# Refining a minibinder against a bacterial VOC family protein

The target is a bacterial protein of the vicinal oxygen chelate (VOC) family, possibly a single domain of it.

Target sequence: MEIRGLCPLLGVFDMPRSVRFYCDNLGFEIHQRSATYAVEDGVELFHWAWLRRDDAELMLNTAYDEGQRPDLENLMRVAAHQDTTLYLACPDVDGAYEELKAKGVSCEPPQTAWYGMRQLSMRDPDGFGVVLQWRAE

Starting binder, 87 residues: FSPEDAEKTAGMSPEEQRAYFMKKLFNAFLELVLKLLKEKIAEGASKEEILKIIKYTAKQGAKVFSKDYIKEFIKEIREQILDKDFN

Modelled complex:
Amino acid sequence: MEIRGLCPLLGVFDMPRSVRFYCDNLGFEIHQRSATYAVEDGVELFHWAWLRRDDAELMLNTAYDEGQRPDLENLMRVAAHQDTTLYLACPDVDGAYEELKAKGVSCEPPQTAWYGMRQLSMRDPDGFGVVLQWRAE
Amino acid sequence: FSPEDAEKTAGMSPEEQRAYFMKKLFNAFLELVLKLLKEKIAEGASKEEILKIIKYTAKQGAKVFSKDYIKEFIKEIREQILDKDFN
Repeated sequence: MEIRGLCPLLGVFDMPRSVRFYCDNLGFEIHQRSATYAVEDGVELFHWAWLRRDDAELMLNTAYDEGQRPDLENLMRVAAHQDTTLYLACPDVDGAYEELKAKGVSCEPPQTAWYGMRQLSMRDPDGFGVVLQWRAE
Repeated sequence: FSPEDAEKTAGMSPEEQRAYFMKKLFNAFLELVLKLLKEKIAEGASKEEILKIIKYTAKQGAKVFSKDYIKEFIKEIREQILDKDFN
């Protein structure tokens, strides 16, 4: 058996919010997406997106039980996602931090983990952990 | 759950580990609720609207957390949101 990649599908509350996080902040691009089903405040709404940057991939889906986004976000779901973290291989972690600062993105400075990884840690809008990391030396 | 959590929980009993992660979940939930409430207040939400959100989130928390945690949840919301007064 050969397995040649990983592309997680994340359930998200608000597609524009998640696209801003992964595309505007982290430089992913939308490779494919579902059709626009509405436009709100000049922003296109769609239910599914496939995002790519270099070798990294993930998908976002706004699957709602009744086909509509609830008025109130389920914050217990967001809190529970703290047990799930995406580790992204990023050779220049400190350079990535400076890039995010230049964009006005608020995040904590990189730290070196006891196991020898330089890490820039954050949470996505739905509470999933996101860590840019590389071996410290 | 991270390598850092595994290091911190090394040597804990199963009961101690469950308490550790339950506290992490509670703190994450409380922080999210406080952030939401502060944002709604900044947007001009009425006290009635704020109390409805508190009631809804407390009910969701009660499905997961013990009564002691829910008491702490209400205490923190009272101190950080409700007692932080209107001008």

The site centres on a helical stretch of the target containing Leu75, Met76, Val78, Ala79, Ala80 and Gln82. Loop residues Leu72 to Asn74 precede it, and another loop presents Trp114 and Tyr115. All structures and outcomes here are computed, not measured. Each round mutates the binder, starting from the best design so far, and is judged against that design.

## Round 1

Phe1Met/Leu25Lys/Phe65Leu changes three hydrophobic residues. Phe1 shares a backbone hydrogen bond with target Gln82, Leu25 in helix 2 rests on target Ala79 and Ala80, and loop residue Phe65 covers target Met76. Computed binding drops sharply, and no reliable binding pose emerges. One possible cause is the lysine, whose charge would find no partner on two alanines.

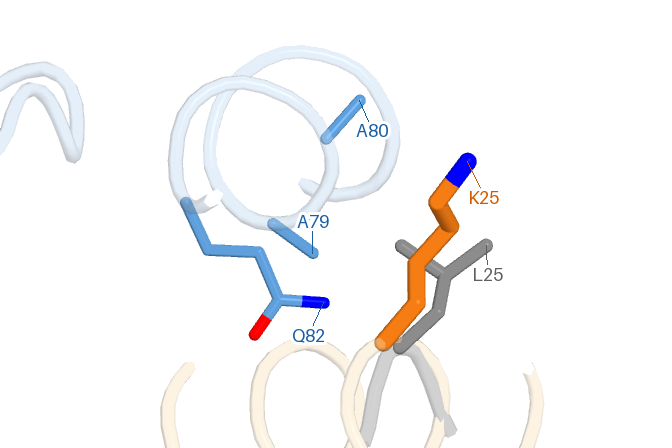
Leu25Lys, overlaid on the earlier design's pose, near target Ala79, Ala80 and Gln82, with the old side chain gray, the new one orange and target residues blue. Each close-up shows one of several predicted models, with close polar atoms joined by dashes; the text follows the consensus of the predictions, so the two can differ.

## Round 2

In Phe1Tyr/Glu7Arg/Ile74Leu, Phe1 is bonded to target Gln82, Glu7 in helix 1 grazes target Trp114, and Ile74 in helix 4 has no lasting target contact. The predicted effect is positive, and all three mutations are kept. Tyr1 only brushes target residues 82 to 84, but Arg7 lies against Trp114, which also gains a hydrogen bond from binder Glu4. Arginine pairs well with aromatic rings, a plausible source of the gain.

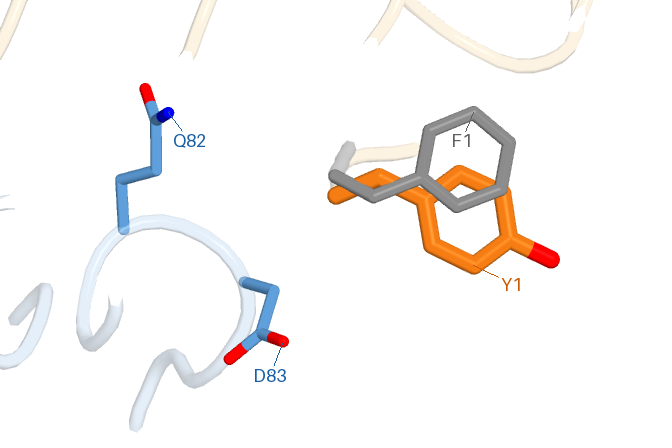
Phe1Tyr beside target Gln82 and Asp83.

## Round 3

Leu25His/Ala28Leu alters neighbours on helix 2 that both touch target Ala79, with Leu25 also covering Ala80. The pair is predicted to be strongly deleterious. His25 keeps both contacts, and Leu28 additionally reaches target Gln82 and Arg123. More contact need not mean a better fit: the polar histidine ring may suit the alanines' methyl groups poorly.

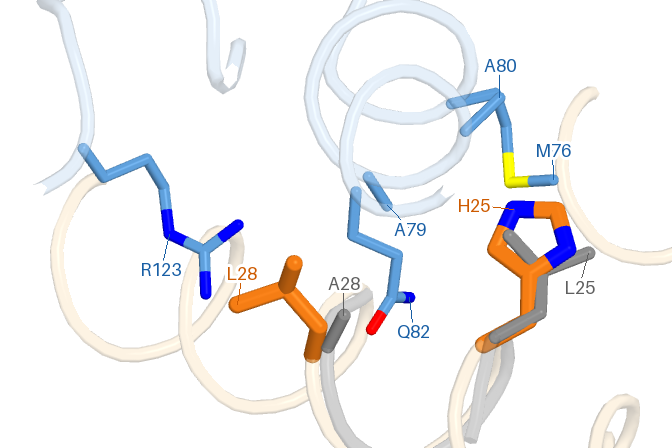
Leu25His and Ala28Leu with target Met76, Ala79, Ala80, Gln82 and Arg123.

## Round 4

Gln60Ile/Phe65Tyr replaces a helix 3 glutamine that skims target Asn74 and Met76, and the ring lying on Met76. Computed binding is essentially unchanged, so neither mutation is kept. Ile60 settles against Asn74 and Tyr65 still covers Met76, suggesting some tolerance at both positions.

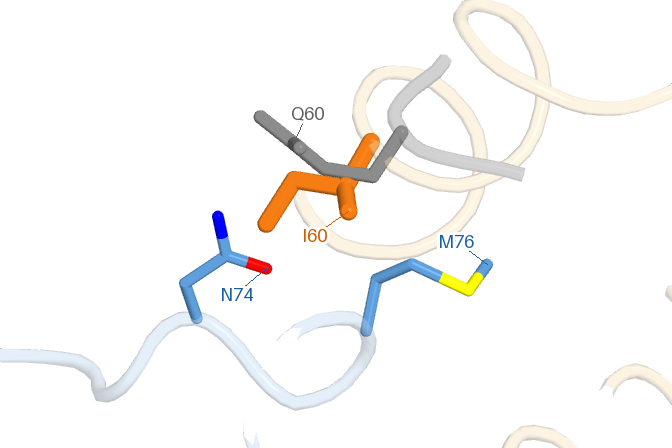
Gln60Ile near target Asn74 and Met76.

## Round 5

Leu25His/Val64Ala changes the leucine over target Ala79 and Ala80 and a helix 3 valine that touches target Met76. The predicted effect is strongly negative. His25 stays on the alanines, while Ala64 hardly reaches Met76. Histidine now features in two large losses, making it the likelier cause, although the shortened valine may contribute.

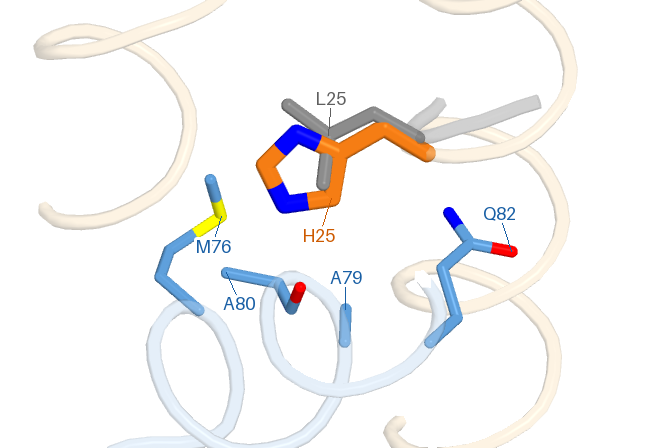
Leu25His facing target Met76, Ala79, Ala80 and Gln82.

## Round 6

Tyr1Met/Leu25Gln swaps the terminal ring, lightly touching target Gln82 to Thr84, and the leucine on target Ala79 and Ala80. Computed binding goes down steeply. Met1 holds no contact, and Gln25 merely grazes Met76 and the alanines. An amide is probably a poor cover for this nonpolar patch.

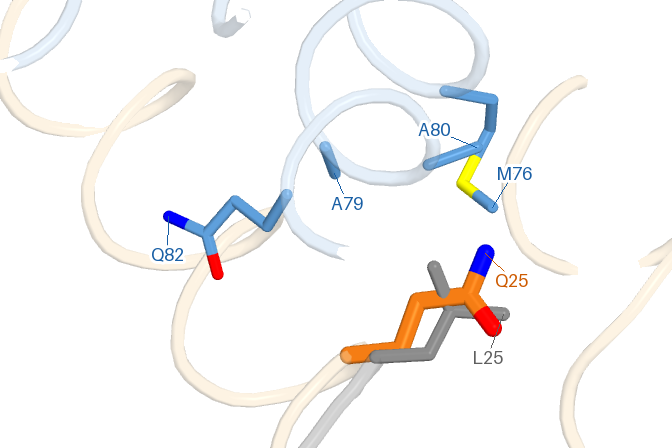
Leu25Gln opposite target Met76, Ala79, Ala80 and Gln82.

## Round 7

Arg7Glu/Lys38Arg restores glutamate where arginine lies on target Trp114, and changes a helix 2 lysine with no stable target contact. This is predicted to be deleterious. Glu7 hydrogen-bonds to Trp114, but the packing and binder Glu4's bond to that residue both disappear. Since Arg38 makes no contact either, the result supports a role for Arg7.

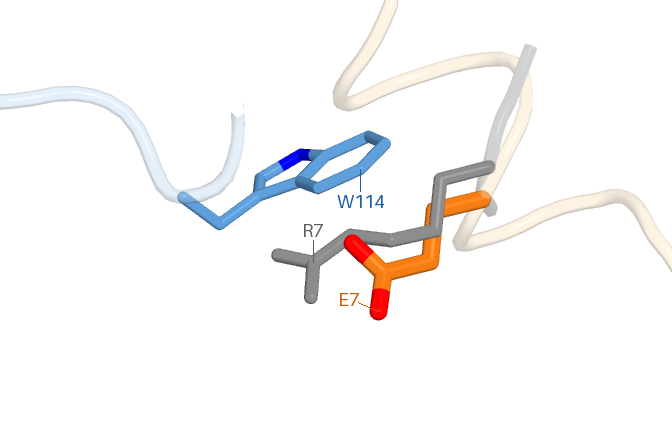
Arg7Glu next to target Trp114.

## Round 8

Leu32Ala/Gln60Glu/Val64Ala involves Leu32, which spans target Leu75, Val78 and Ala79, Gln60 at the fringe of target Asn74 and Met76, and Val64 on Met76. Computed binding goes down. Ala32 retains only Leu75, Glu60 loses contact, and Ala64 scarcely meets Met76. Binder Ala28 picks up target Gln82, but Lys24 loses its backbone hydrogen bond there and Leu25 leaves target Ala80. Thinner hydrophobic packing likely explains the loss.

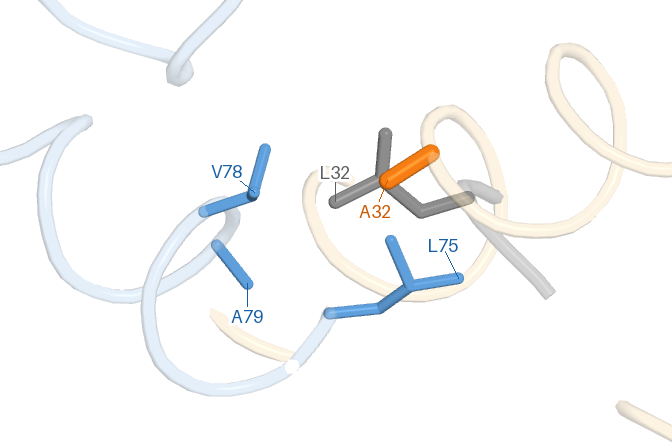
Leu32Ala with target Leu75, Val78 and Ala79.

## Round 9

Val33Ile/Thr57Gln lengthens two side chains: Val33 in helix 2 only just reaches target Leu75, and Thr57 in helix 3 makes no sustained contact. The pair is predicted to be beneficial and is carried forward. Both new residues touch Leu75, and Gln57 hydrogen-bonds to the target backbone at Glu73 and Leu75. Binder Tyr56 and Gln60 also close onto target Asn74. An amide can both donate and accept hydrogen bonds, which probably suits this exposed backbone.

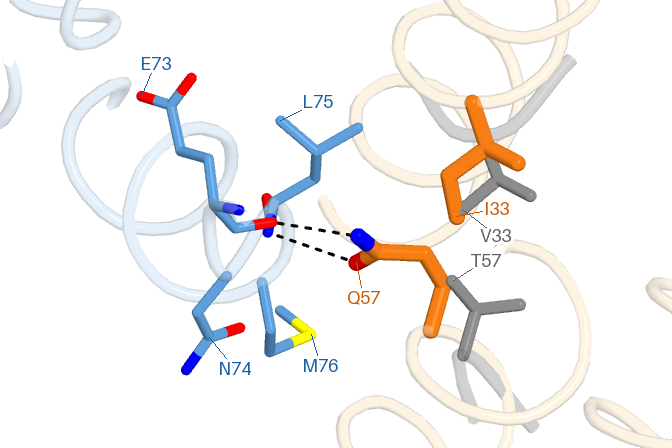
Thr57Gln and Val33Ile along target Glu73, Asn74, Leu75 and Met76.

## Round 10

Leu25Trp/Ala28Tyr puts large rings in place of Leu25, now on target Met76 and Ala79, and Ala28, on Ala79. The predicted effect is negative. Trp25 covers Met76 and both alanines and hydrogen-bonds to the Met76 backbone, while Tyr28 extends to target Gln82 and Arg123. Binder Tyr56, however, loses target Asn74, so the bulk may shift how the binder sits.

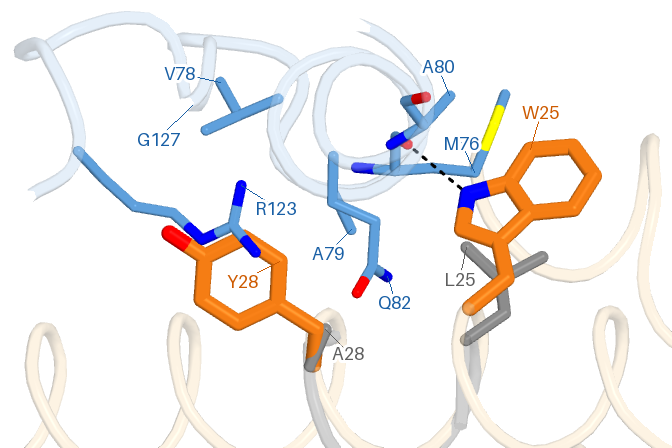
Leu25Trp and Ala28Tyr over target Met76, Ala79, Ala80, Gln82 and Arg123.

## Round 11

Lys59Glu/Phe65Leu reverses a helix 3 charge that has no regular target contact and replaces the ring on target Met76. Computed binding goes up, and both mutations are kept. Leu65 still touches Met76, Glu59 stays clear of the target, and binder Gln60 gains a hydrogen bond to target Asn74. These contacts do not reveal which mutation helps, but Phe65Leu alone seems unlikely to explain round 1.

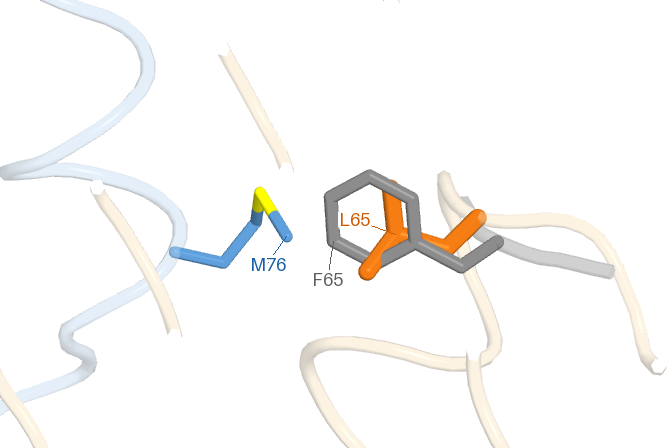
Phe65Leu against target Met76.

## Round 12

Phe29Ile/Ile33Phe/Gln60Arg changes Phe29, which bridges target Leu75 and Met76, Ile33 on Leu75, and Gln60, bonded to target Asn74. The combination is predicted to be severely deleterious. The model finds no dependable pose, so the new contacts are unknown. Moving the ring one helical turn may spoil the fit around Leu75.

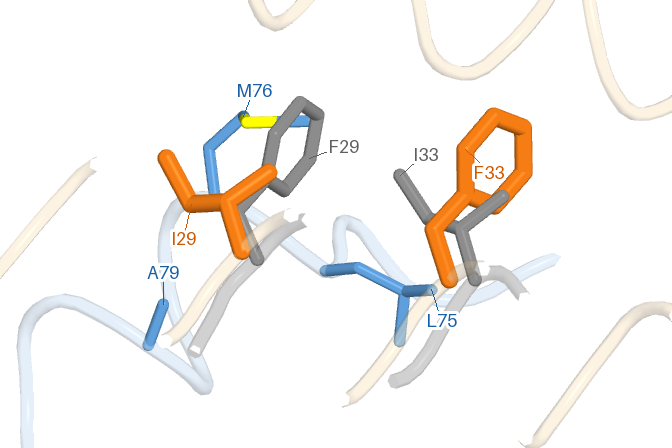
Phe29Ile and Ile33Phe with target Leu75, Met76 and Ala79.

## Round 13

In Lys24Leu/Ala28Arg, Lys24 has a backbone hydrogen bond to target Gln82, and Ala28 touches target Ala79. The predicted effect is neutral, and the pair is set aside. The backbone bond survives with leucine. Arg28 touches Ala79 and Gln82 but approaches target Arg123, where charge repulsion may cancel any gain.

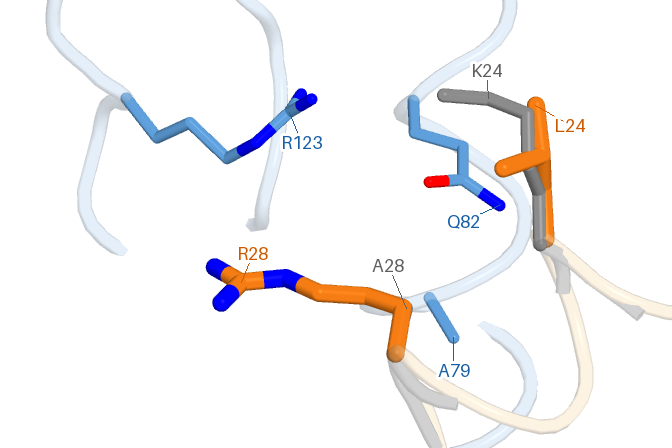
Ala28Arg and Lys24Leu near target Ala79, Gln82 and Arg123.

## Round 14

Phe29Tyr/Leu32Thr/Tyr56Trp alters Phe29 on target Leu75 and Met76, Leu32 on target Leu75, Val78 and Ala79, and Tyr56 on target Leu72. Computed binding falls a long way. Trp56 keeps Leu72, but Tyr29 loses Leu75, Thr32 loses Ala79, and binder Gln60 no longer hydrogen-bonds to target Asn74. Two new hydroxyls in the hydrophobic centre are a likely cause.

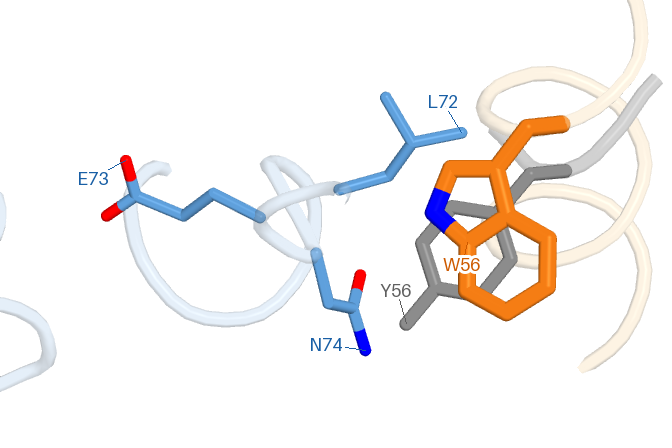
Tyr56Trp beside target Leu72, Glu73 and Asn74.

## Round 15

Gln57Ala/Val64Ala trims the glutamine bonded to the target backbone at Glu73 and Leu75, and the valine on target Met76. This is predicted to be deleterious. Ala64 still touches Met76, whereas Ala57 loses all contact, pointing to the missing amide as the main cost.

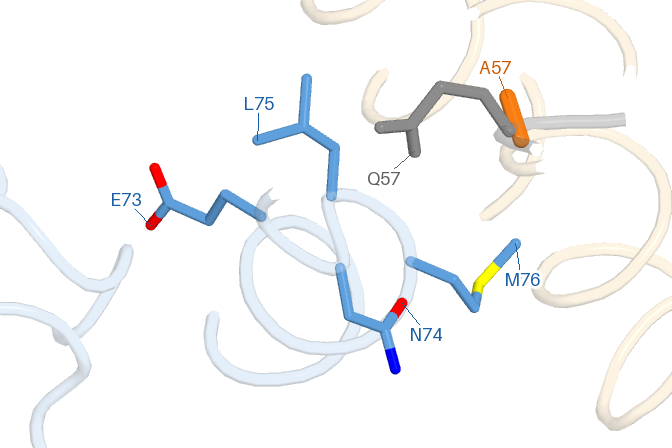
Gln57Ala opposite target Glu73, Asn74, Leu75 and Met76.

## Round 16

Leu25Ala/Gln57Arg replaces the leucine covering target Met76, Ala79 and Ala80, and the glutamine bonded to target Glu73 and Leu75. The predicted effect is heavily negative, with no trustworthy pose. Alanine may leave the nonpolar patch uncovered, and arginine may not fit the amide's place.

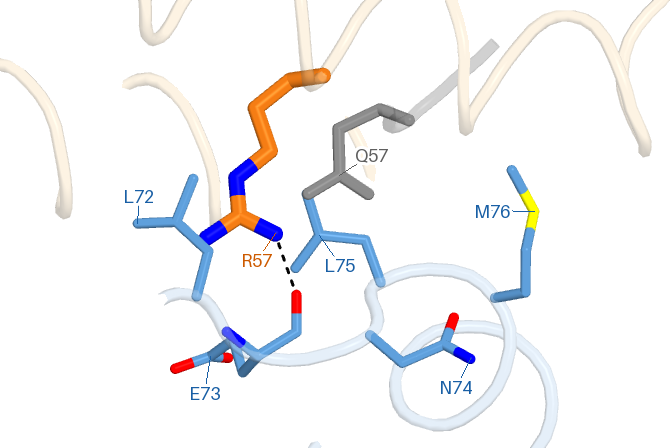
Gln57Arg with target Leu72 through Met76.

## Round 17

Tyr1Trp/Ile33Leu/Gln57Leu changes Tyr1, now on target Gln82 and Asp83, Ile33 on target Leu75, and Gln57, bonded to the target backbone. Computed binding goes down. Trp1 and Leu33 preserve their predecessors' contacts. Leu57 touches target Asn74 and Leu75 but its side chain cannot hydrogen-bond, suggesting that packing alone does not replace the amide.

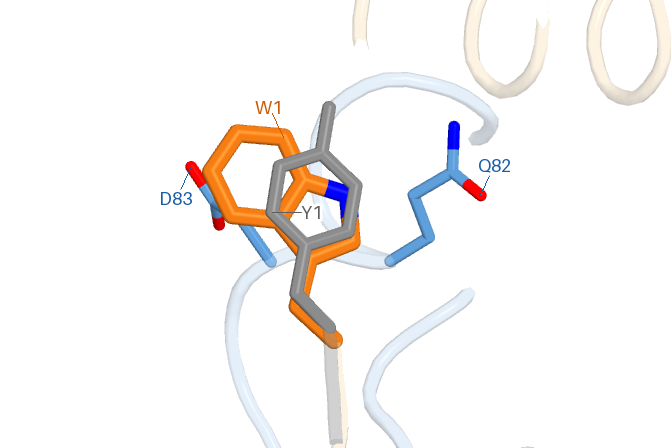
Tyr1Trp beside target Gln82 and Asp83.

## Round 18

Phe29Ile/Gln60Val removes the ring across target Leu75 and Met76 and the amide bonded to target Asn74. The pair is predicted to be very deleterious. Ile29 touches Met76 and Ala79 but leaves Leu75, and Val60 meets Asn74 and Met76 without a hydrogen bond. Binder Tyr1 and Lys24 lose their bonds to target Gln82, and Leu25 leaves Met76. Given the neutral Gln60Ile in round 4, the lost ring is the stronger suspect.

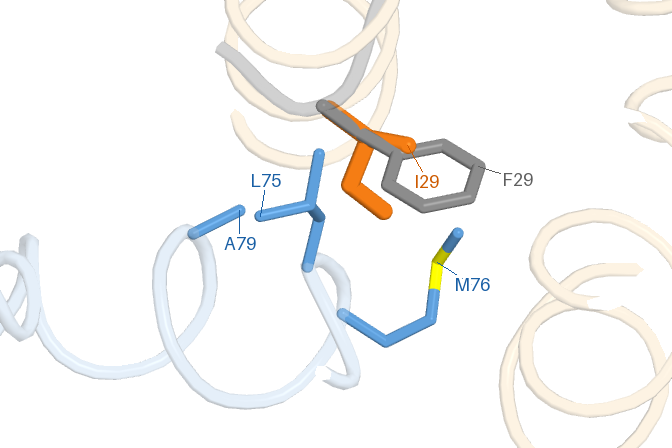
Phe29Ile facing target Leu75, Met76 and Ala79.

## Round 19

Ile33Val/Gln57Asn/Lys71Glu shortens Ile33, on target Leu75, and Gln57, bonded to the target backbone, and changes a helix 4 lysine without target contacts. Computed binding stays about level, so the mutations are not kept. Val33 touches Leu75, Asn57 preserves the bonds to Glu73 and Leu75, and binder Tyr56 adds target Glu73. The amide at position 57 appears to matter more than its length.

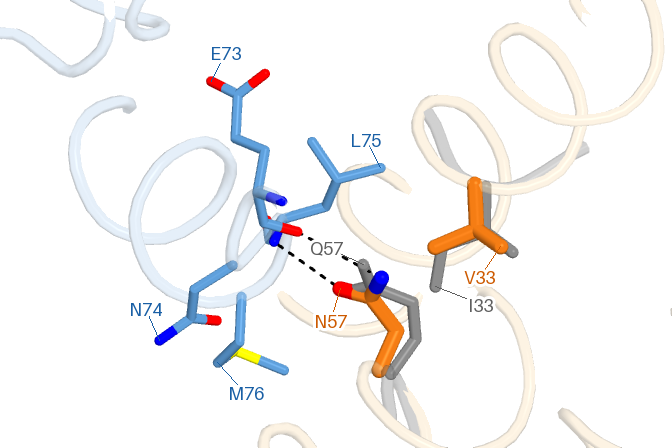
Gln57Asn and Ile33Val along target Glu73, Asn74, Leu75 and Met76.

## What the predictions favor

The best design comes from round 11 and carries Phe1Tyr/Glu7Arg/Val33Ile/Thr57Gln/Lys59Glu/Phe65Leu/Ile74Leu. Its predicted binding is far better than at the start, and its interface is modelled with confidence.

Final binder: YSPEDARKTAGMSPEEQRAYFMKKLFNAFLELILKLLKEKIAEGASKEEILKIIKYQAEQGAKVLSKDYIKEFLKEIREQILDKDFN

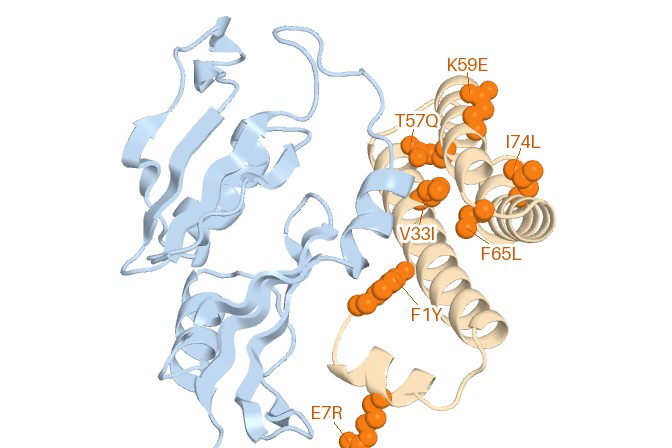
The final complex, with the target pale blue, the binder pale orange and side chains that differ from the start as orange spheres.

Mutations always came in groups, so preferences at single positions are inferences. The predictions favor a hydrophobic face over target Leu75, Met76, Val78, Ala79 and Ala80. Binder Leu25, Phe29 and Leu32 form its centre, and every variant replacing one of them loses computed binding. Ile33 and Leu36 add cover on target Leu75, as Val64 and Leu65 do on Met76. Enlarging binder Ala28 brings no predicted gain.

Around this face, the predictions favor an amide, glutamine or asparagine, at binder position 57 to bond with the target backbone at Glu73 and Leu75, and arginine at position 7 against target Trp114. Binder Gln60 bonds to target Asn74 but seems less demanding, and backbone bonds from positions 1 and 24 hold target Gln82.

The changes to avoid, according to these predictions, are polar, charged, undersized or oversized residues at binder position 25, loss of the phenylalanine at 29, a smaller side chain at 32, and removal of the amide at 57.